Client: The target is the chemotaxis protein CheY from Thermotoga maritima, with this sequence: MGKRVLIVDDAAFMRMMLKDIITKAGYEVAGEATNGREAVEKYKELKPDIVTMDITMPEMNGIDAIKEIMKIDPNAKIIVCSAMGQQAMVIEAIKAGAKDFIVKPFQPSRVVEALNKVSK

The starting binder is an antibody Fv: VH: QVQLVQSGAEVKKPGASVKVSCKGSGYTFTKHLLHWVRQAPGQRLEWIGEIEPKSGSTYYNQKFKGRVTLTVDISASTAYMELSSLRSEDTAVYYCARLFFDLDEGVALDVWGQGTLVTVSS VL: DVVMTQSPLSLPVTPGEPASISCRSSQSADNGYPYAAPNWYLQKPGQSPQLLIYGASNRDSGVPDRFSGSGSGTDFTLKISRVEAEDVGVYYCMQRLFNPITFGQGTKVEIK

Modelled complex:
Amino acid sequence: MGKRVLIVDDAAFMRMMLKDIITKAGYEVAGEATNGREAVEKYKELKPDIVTMDITMPEMNGIDAIKEIMKIDPNAKIIVCSAMGQQAMVIEAIKAGAKDFIVKPFQPSRVVEALNKVSK
Amino acid sequence: QVQLVQSGAEVKKPGASVKVSCKGSGYTFTKHLLHWVRQAPGQRLEWIGEIEPKSGSTYYNQKFKGRVTLTVDISASTAYMELSSLRSEDTAVYYCARLFFDLDEGVALDVWGQGTLVTVSS
Amino acid sequence: DVVMTQSPLSLPVTPGEPASISCRSSQSADNGYPYAAPNWYLQKPGQSPQLLIYGASNRDSGVPDRFSGSGSGTDFTLKISRVEAEDVGVYYCMQRLFNPITFGQGTKVEIK
């Protein structure tokens, strides 16, 4: 249904990778955020259909942002971006309301699969 | 022709700061990440950080976090690297480099500036 | 940080002979995708680094075909089929897939 994606990551290179993958898959980049506080602000402003939320950002920033977004919109479609070996943080993000996860470094086919699954 | 032209050599005392400039030409400055890399005498290349010119978004090597600041002046197509609290081990040649990015064609630091020697001595 | 380990660190060669440089990463440096694979740079004496190979095996524009790159996963190789005098300098492999970007120690190629 919705194809507008908000990308949240503090590293510009990671945002460029996701933007390229997302755009080539026929999704639209609604906006970008570099931290959890900006992500919450951009969610309200842009009303994206999907959020990709980096949880490798320091200080639990991404998980806190998921919690705040879920308060604003309980139907938010959030895909977690994690590093390998972060299963405990991924579980915490899923408990906070995230719908799926992808692992850095990104594999394009896995990112597209997660986007398609969440957008149903 | 794509070029990155850096400011000239600097001599500094310990504890001072240095600001190196990198002017881009021959391409759309805001479409490419710009990276900073240094090389101390006889040492390997060491990544300092990156900046996205359009947004000013920065990401630093943790080794330099707290001492390095990357900025851009889009209207001048110029990036800056400022390193504070200089020590003798900061003596190095400092390079800016442009990131070419296309997941179908390749990802590389394809164009480098000529380098700026910063010497830190008492 | 991903550690990039080159060998040898010093490579004296006779002109016209082949040269081979190994680069090993502490974890997969390509994640199964060629575009992510390490790059190779040459730094000639007194010059800035110049791109030779990107994505492990693709020559940059203007790079002679005596240079070739190969490898995947954690093991990557740069070969020079016949070394020429202009090939002297320090060769670096670099991974870009993970932050921080990391370089190998360098391999100094020189004419003996």

Where does it sit?

Consultant: Mainly on the target helix spanning A12 to K24, and on the nearby stretch from P105 to P108. The heavy chain covers the helix, while the light chain reaches target F13 and the P105 region. Numbering is sequential along each chain. The structures and the outcomes, judged at the interface, are all computed rather than measured. The parent is always the best design so far.

Client: If the binder carries heavy F101L with light N31P and L97W, does binding get stronger?

Consultant: No, predicted binding stays about the same, so the parent stays. Heavy L101 covers the same target residues as phenylalanine. Light P31 loses the hydrogen bonds to target P105 and Q107, while the larger light W97 extends from P105 to M17, K104 and F106. Gains and losses may cancel.

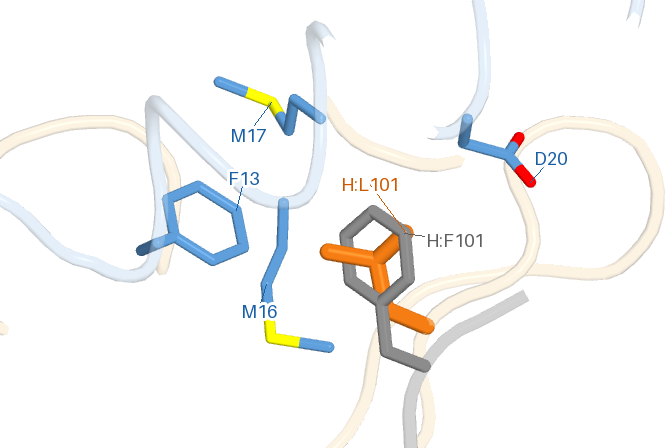
Heavy F101L beside target F13, M16, M17 and D20, with the old side chain gray, the new one orange and target residues blue. Only one of the repeated predictions is pictured each time, with dashes for its possible hydrogen bonds; the description keeps to bonds found in a majority of the models.

Client: How does heavy L103Y with light R96I, L97W and F98Y stack up against the parent?

Consultant: Probably behind it, in the prediction. The pose changes: heavy Y103 gains a hydrogen bond to target D20, and light I96 adds M16 to its F13 contact, but light 97 and 98 both leave target P105 for the helix. No single change can be blamed.

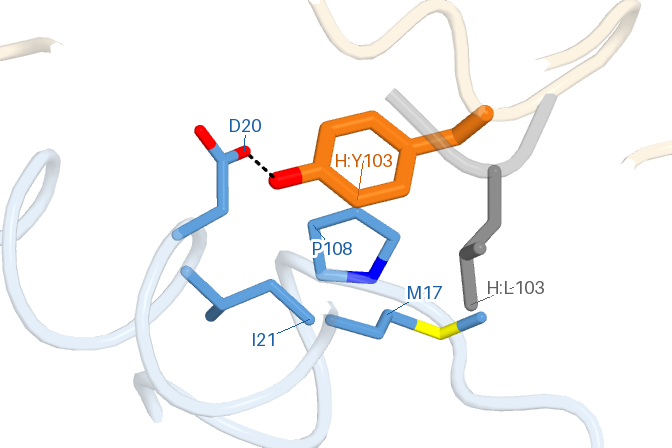
Heavy L103Y near target M17, D20, I21 and P108, with the old binder laid onto the new pose.

Client: True or false: heavy L33F with light N31L and G32F makes a weaker binder.

Consultant: True, it is predicted to be far weaker, and no reliable pose emerges. In the parent, heavy L33 nestles against target A12, F13 and M16, light N31 hydrogen-bonds to P105 and Q107, and light G32 has no lasting contact. Crowding or lost hydrogen bonds could be responsible.

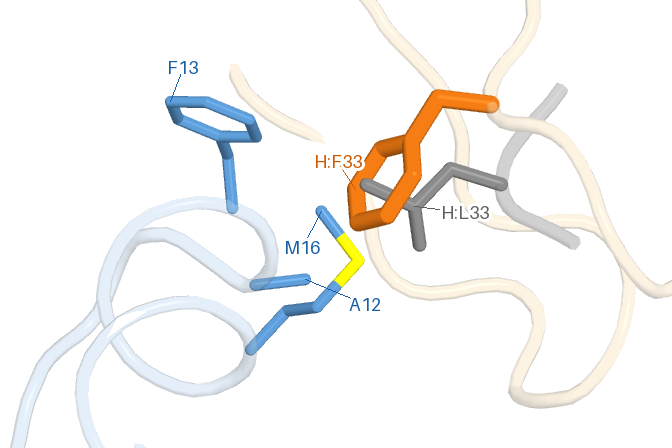
Heavy L33F with target A12, F13 and M16.

Client: What happens to binding with heavy F101L alone?

Consultant: It is predicted to go down. Leucine still meets target F13, M16, M17 and D20, and the heavy L103 backbone even gains a hydrogen bond to D20. The contacts don't explain the drop, though leucine may fill this space less fully.

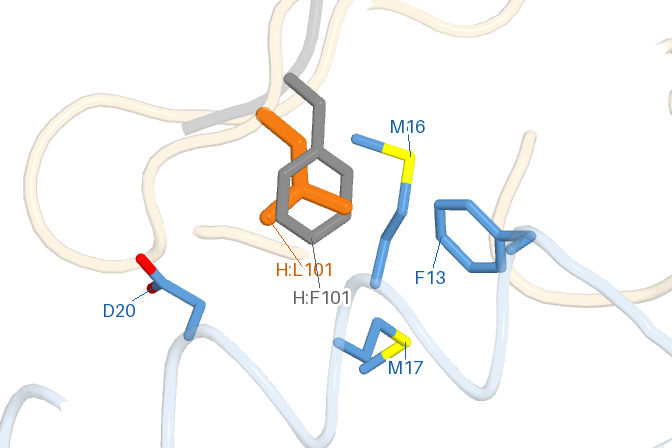
Heavy F101L against target F13, M16, M17 and D20.

Client: Would light A36R strengthen binding?

Consultant: No, modelled binding stays about the same. Arginine reaches the backbone of target P105 and F106 with hydrogen bonds, where alanine has no stable contact. However, light N31 lets go of P105 and heavy D102 loses its salt bridge to target K24, perhaps offsetting the gain.

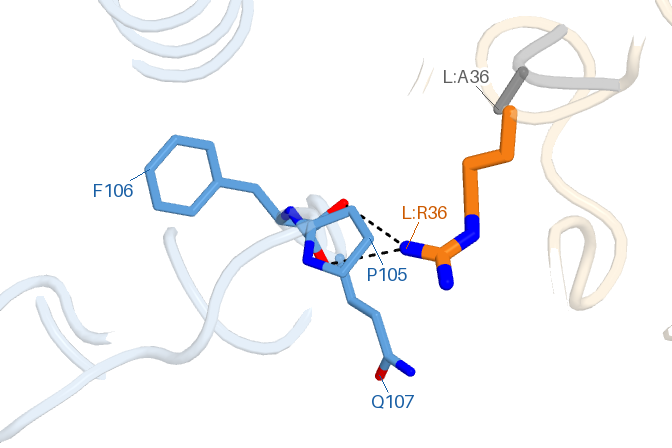
Light A36R beside target P105, F106 and Q107.

Client: How does the mutant with heavy F101L and L103V plus light N31P compare?

Consultant: It is predicted to come out ahead, and becomes the parent. Heavy V103 keeps target D20 and I21, adds M17, and hydrogen-bonds to D20 through its backbone. Heavy L101 keeps its neighbours, while light P31 gives up hydrogen bonding and simply rests on target Q107. Since F101L alone hurts, compact valine may be what suits the helix, but its effect isn't isolated.

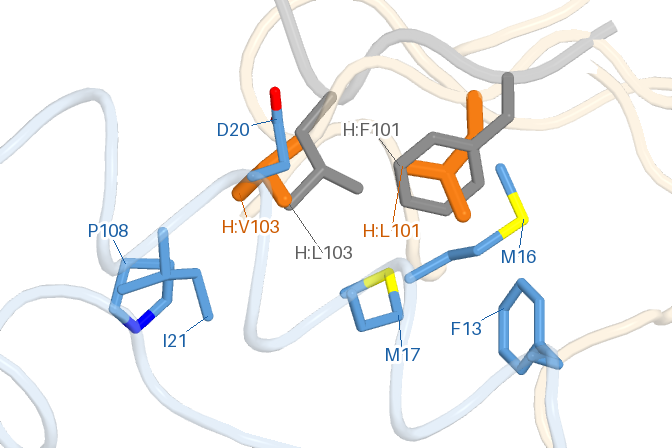
Heavy F101L and L103V with target F13, M16, M17, D20, I21 and P108.

Client: True or false: heavy V103I and E105L with light L97F and F98G weaken binding.

Consultant: True, computed binding weakens. Heavy I103 extends to target K24, heavy 105 stays off the target, and light F97 keeps target P105. Light G98 loses P105, and heavy E52 loses a salt bridge to target K19. Those losses may outweigh the extra reach.

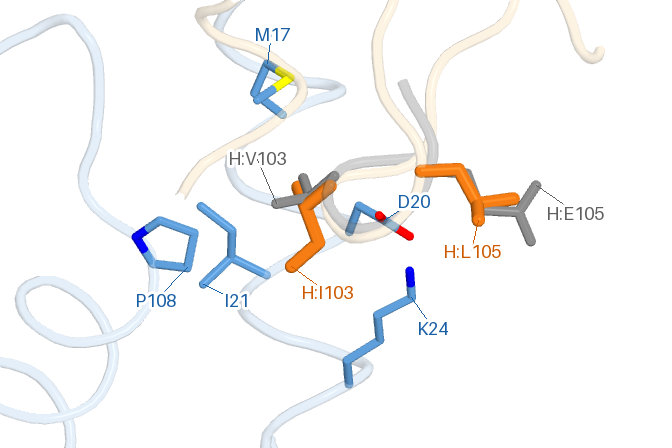
Heavy V103I and E105L with target M17, D20, I21, K24 and P108.

Client: What does heavy L99E do to binding?

Consultant: Predicted binding goes up, and the change is carried forward. Leucine lies against target F13, whereas glutamate only grazes it. Light P31 gains target P105, but heavy L33, E50 and Y59 lose contacts near the start of the helix. The contacts offer no clear reason for the improvement.

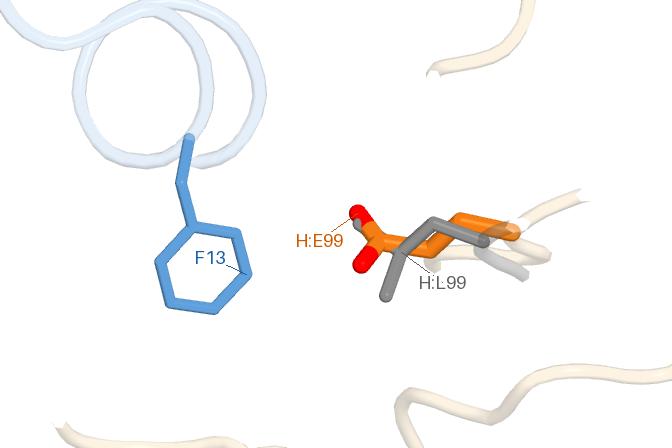
Heavy L99E beside target F13.

Client: If the binder carries light R96L, does it bind more strongly?

Consultant: No, it is predicted to weaken greatly, with no dependable placement on the target. Arginine lies against target F13, and its flat, charged end can suit an aromatic ring. It might also support the binder's own loops. Leucine apparently cannot stand in for it.

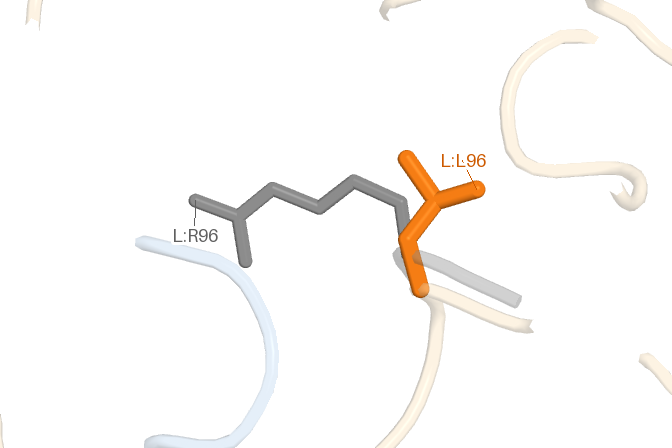
Light R96L, with the old binder laid onto the new pose and no target residue near enough to draw.

Client: How does light Y35V stack up against the parent?

Consultant: Roughly level in the prediction, so it isn't kept. Valine retains target M17 but loses tyrosine's hydrogen bond to the F106 backbone. Light D30 gains one to target Q107, which may compensate.

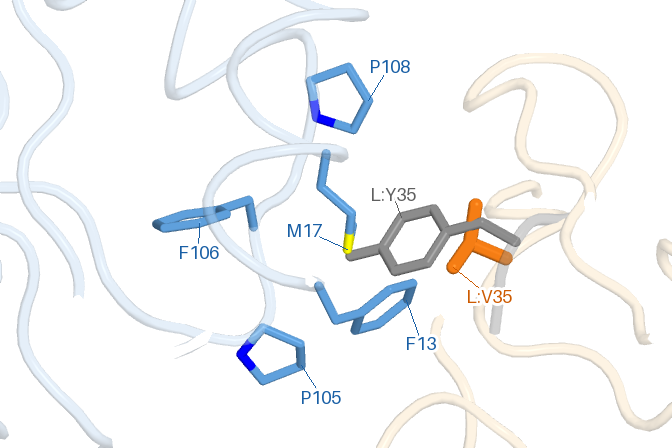
Light Y35V with target F13, M17, P105, F106 and P108.

Client: True or false: heavy E99T and V103I with light A36I and L97F make a weaker binder.

Consultant: True, it is expected to be weaker. Heavy T99 loses the faint touch on target F13, heavy I103 trades P108 for K24, and light P31 leaves P105. Yet light I36 gains target P105, and light F97 adds F13 and M17. New hydrophobic contacts evidently don't guarantee a better fit.

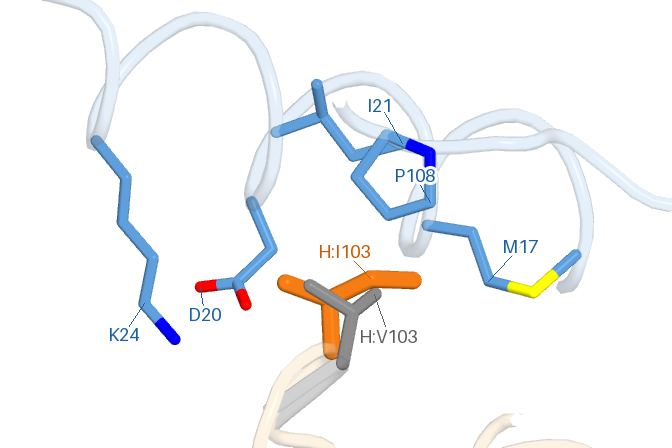
Heavy V103I with target M17, D20, I21, K24 and P108.

Client: What happens with heavy H32K plus light G32N and F98D?

Consultant: Binding likely goes down, by the prediction. Heavy 32 only brushes target M16 either way, and neither light position holds the target before or after. Light P31 and L97 both lose target P105, suggesting an indirect effect on loop shape.

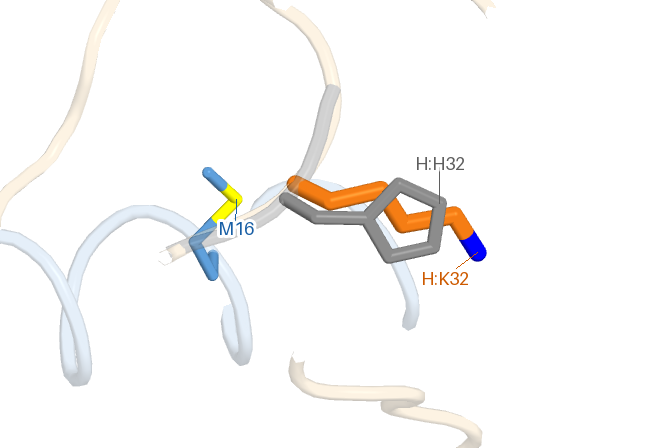
Heavy H32K near target M16.

Client: Would heavy H32K and E52D with light A36R and L97W strengthen binding?

Consultant: Yes, slightly, as modelled, and this mutant becomes the parent. Light W97 spans target F13, M14, M17 and P105, where leucine meets only P105. Heavy D52 keeps the salt bridge to target R15 but loses M16. Heavy K32 and light R36 merely skim target M16 and P105, respectively. Tryptophan's broad ring is a plausible contributor, though the changes come as a group.

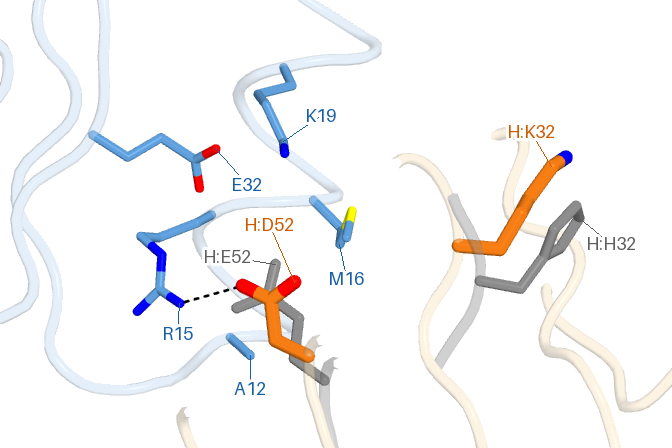
Heavy E52D and H32K with target A12, R15, M16, K19 and E32.

Client: Where does heavy K32H and V103I with light P31E and W97F stand against the parent?

Consultant: About level in predicted binding, so the parent stays. Heavy I103 adds target K24 and light E31 hydrogen-bonds to Q107, but light F97 gives up M14 and light Y33 leaves Q107. Heavy H32 remains marginal. It looks like an even trade.

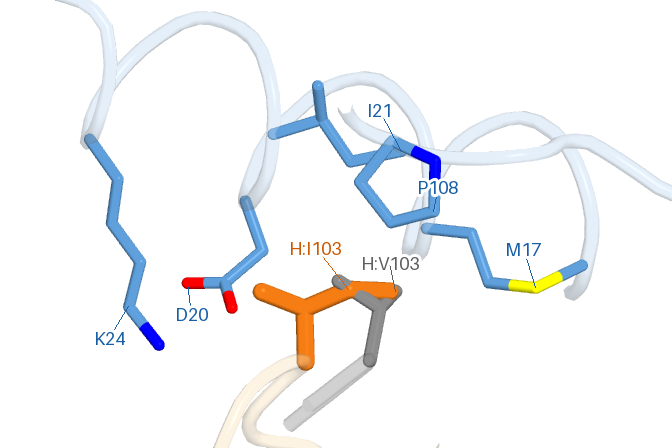
Heavy V103I beside target M17, D20, I21, K24 and P108.

Client: True or false: heavy D52E weakens binding.

Consultant: False; predicted binding barely shifts, and the change isn't kept. Either acid pairs with target R15. Glutamate regains target M16, while heavy K54 loses its salt bridge to target E32 and heavy S55 its hydrogen bond to R15.

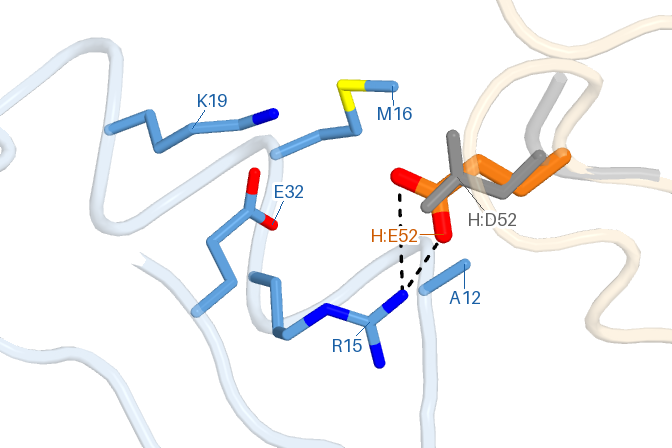
Heavy D52E with target A12, R15, M16, K19 and E32.

Client: Which design is best overall?

Consultant: The one carrying heavy H32K, E52D, L99E, F101L and L103V with light N31P, A36R and L97W. It is predicted to bind far better than the start, with a confidently modelled interface: VH: QVQLVQSGAEVKKPGASVKVSCKGSGYTFTKKLLHWVRQAPGQRLEWIGEIDPKSGSTYYNQKFKGRVTLTVDISASTAYMELSSLRSEDTAVYYCAREFLDVDEGVALDVWGQGTLVTVSS VL: DVVMTQSPLSLPVTPGEPASISCRSSQSADPGYPYRAPNWYLQKPGQSPQLLIYGASNRDSGVPDRFSGSGSGTDFTLKISRVEAEDVGVYYCMQRWFNPITFGQGTKVEIK

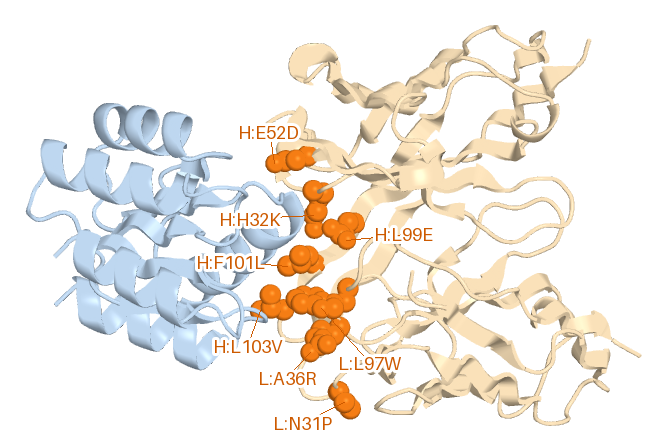
The whole final complex, with the target pale blue, the binder pale orange and side chains that differ from the start as orange spheres.

Client: So what does this target want from a binder?

Consultant: The predictions favor hydrophobic cover over target F13, M16, M17 and I21, supplied by heavy L33, L101, V103 and V107, with leucine at 101 favored only in combination. On the light chain, they favor R96 against target F13 and accommodate a broad aromatic at 97, linking the helix to P105. Around that patch, they favor complementary charges: either acid at heavy 52 for target R15, and heavy D102 and D104 for target K24. Heavy 99 does better as glutamate than as leucine.

The clearest thing to avoid is leucine at light 96. The predictions also disfavor the combination of heavy L33F with light N31L and G32F. Every mutant replacing light F98 tends to fall behind, and none with heavy I103 moves ahead, although those changes always come with others.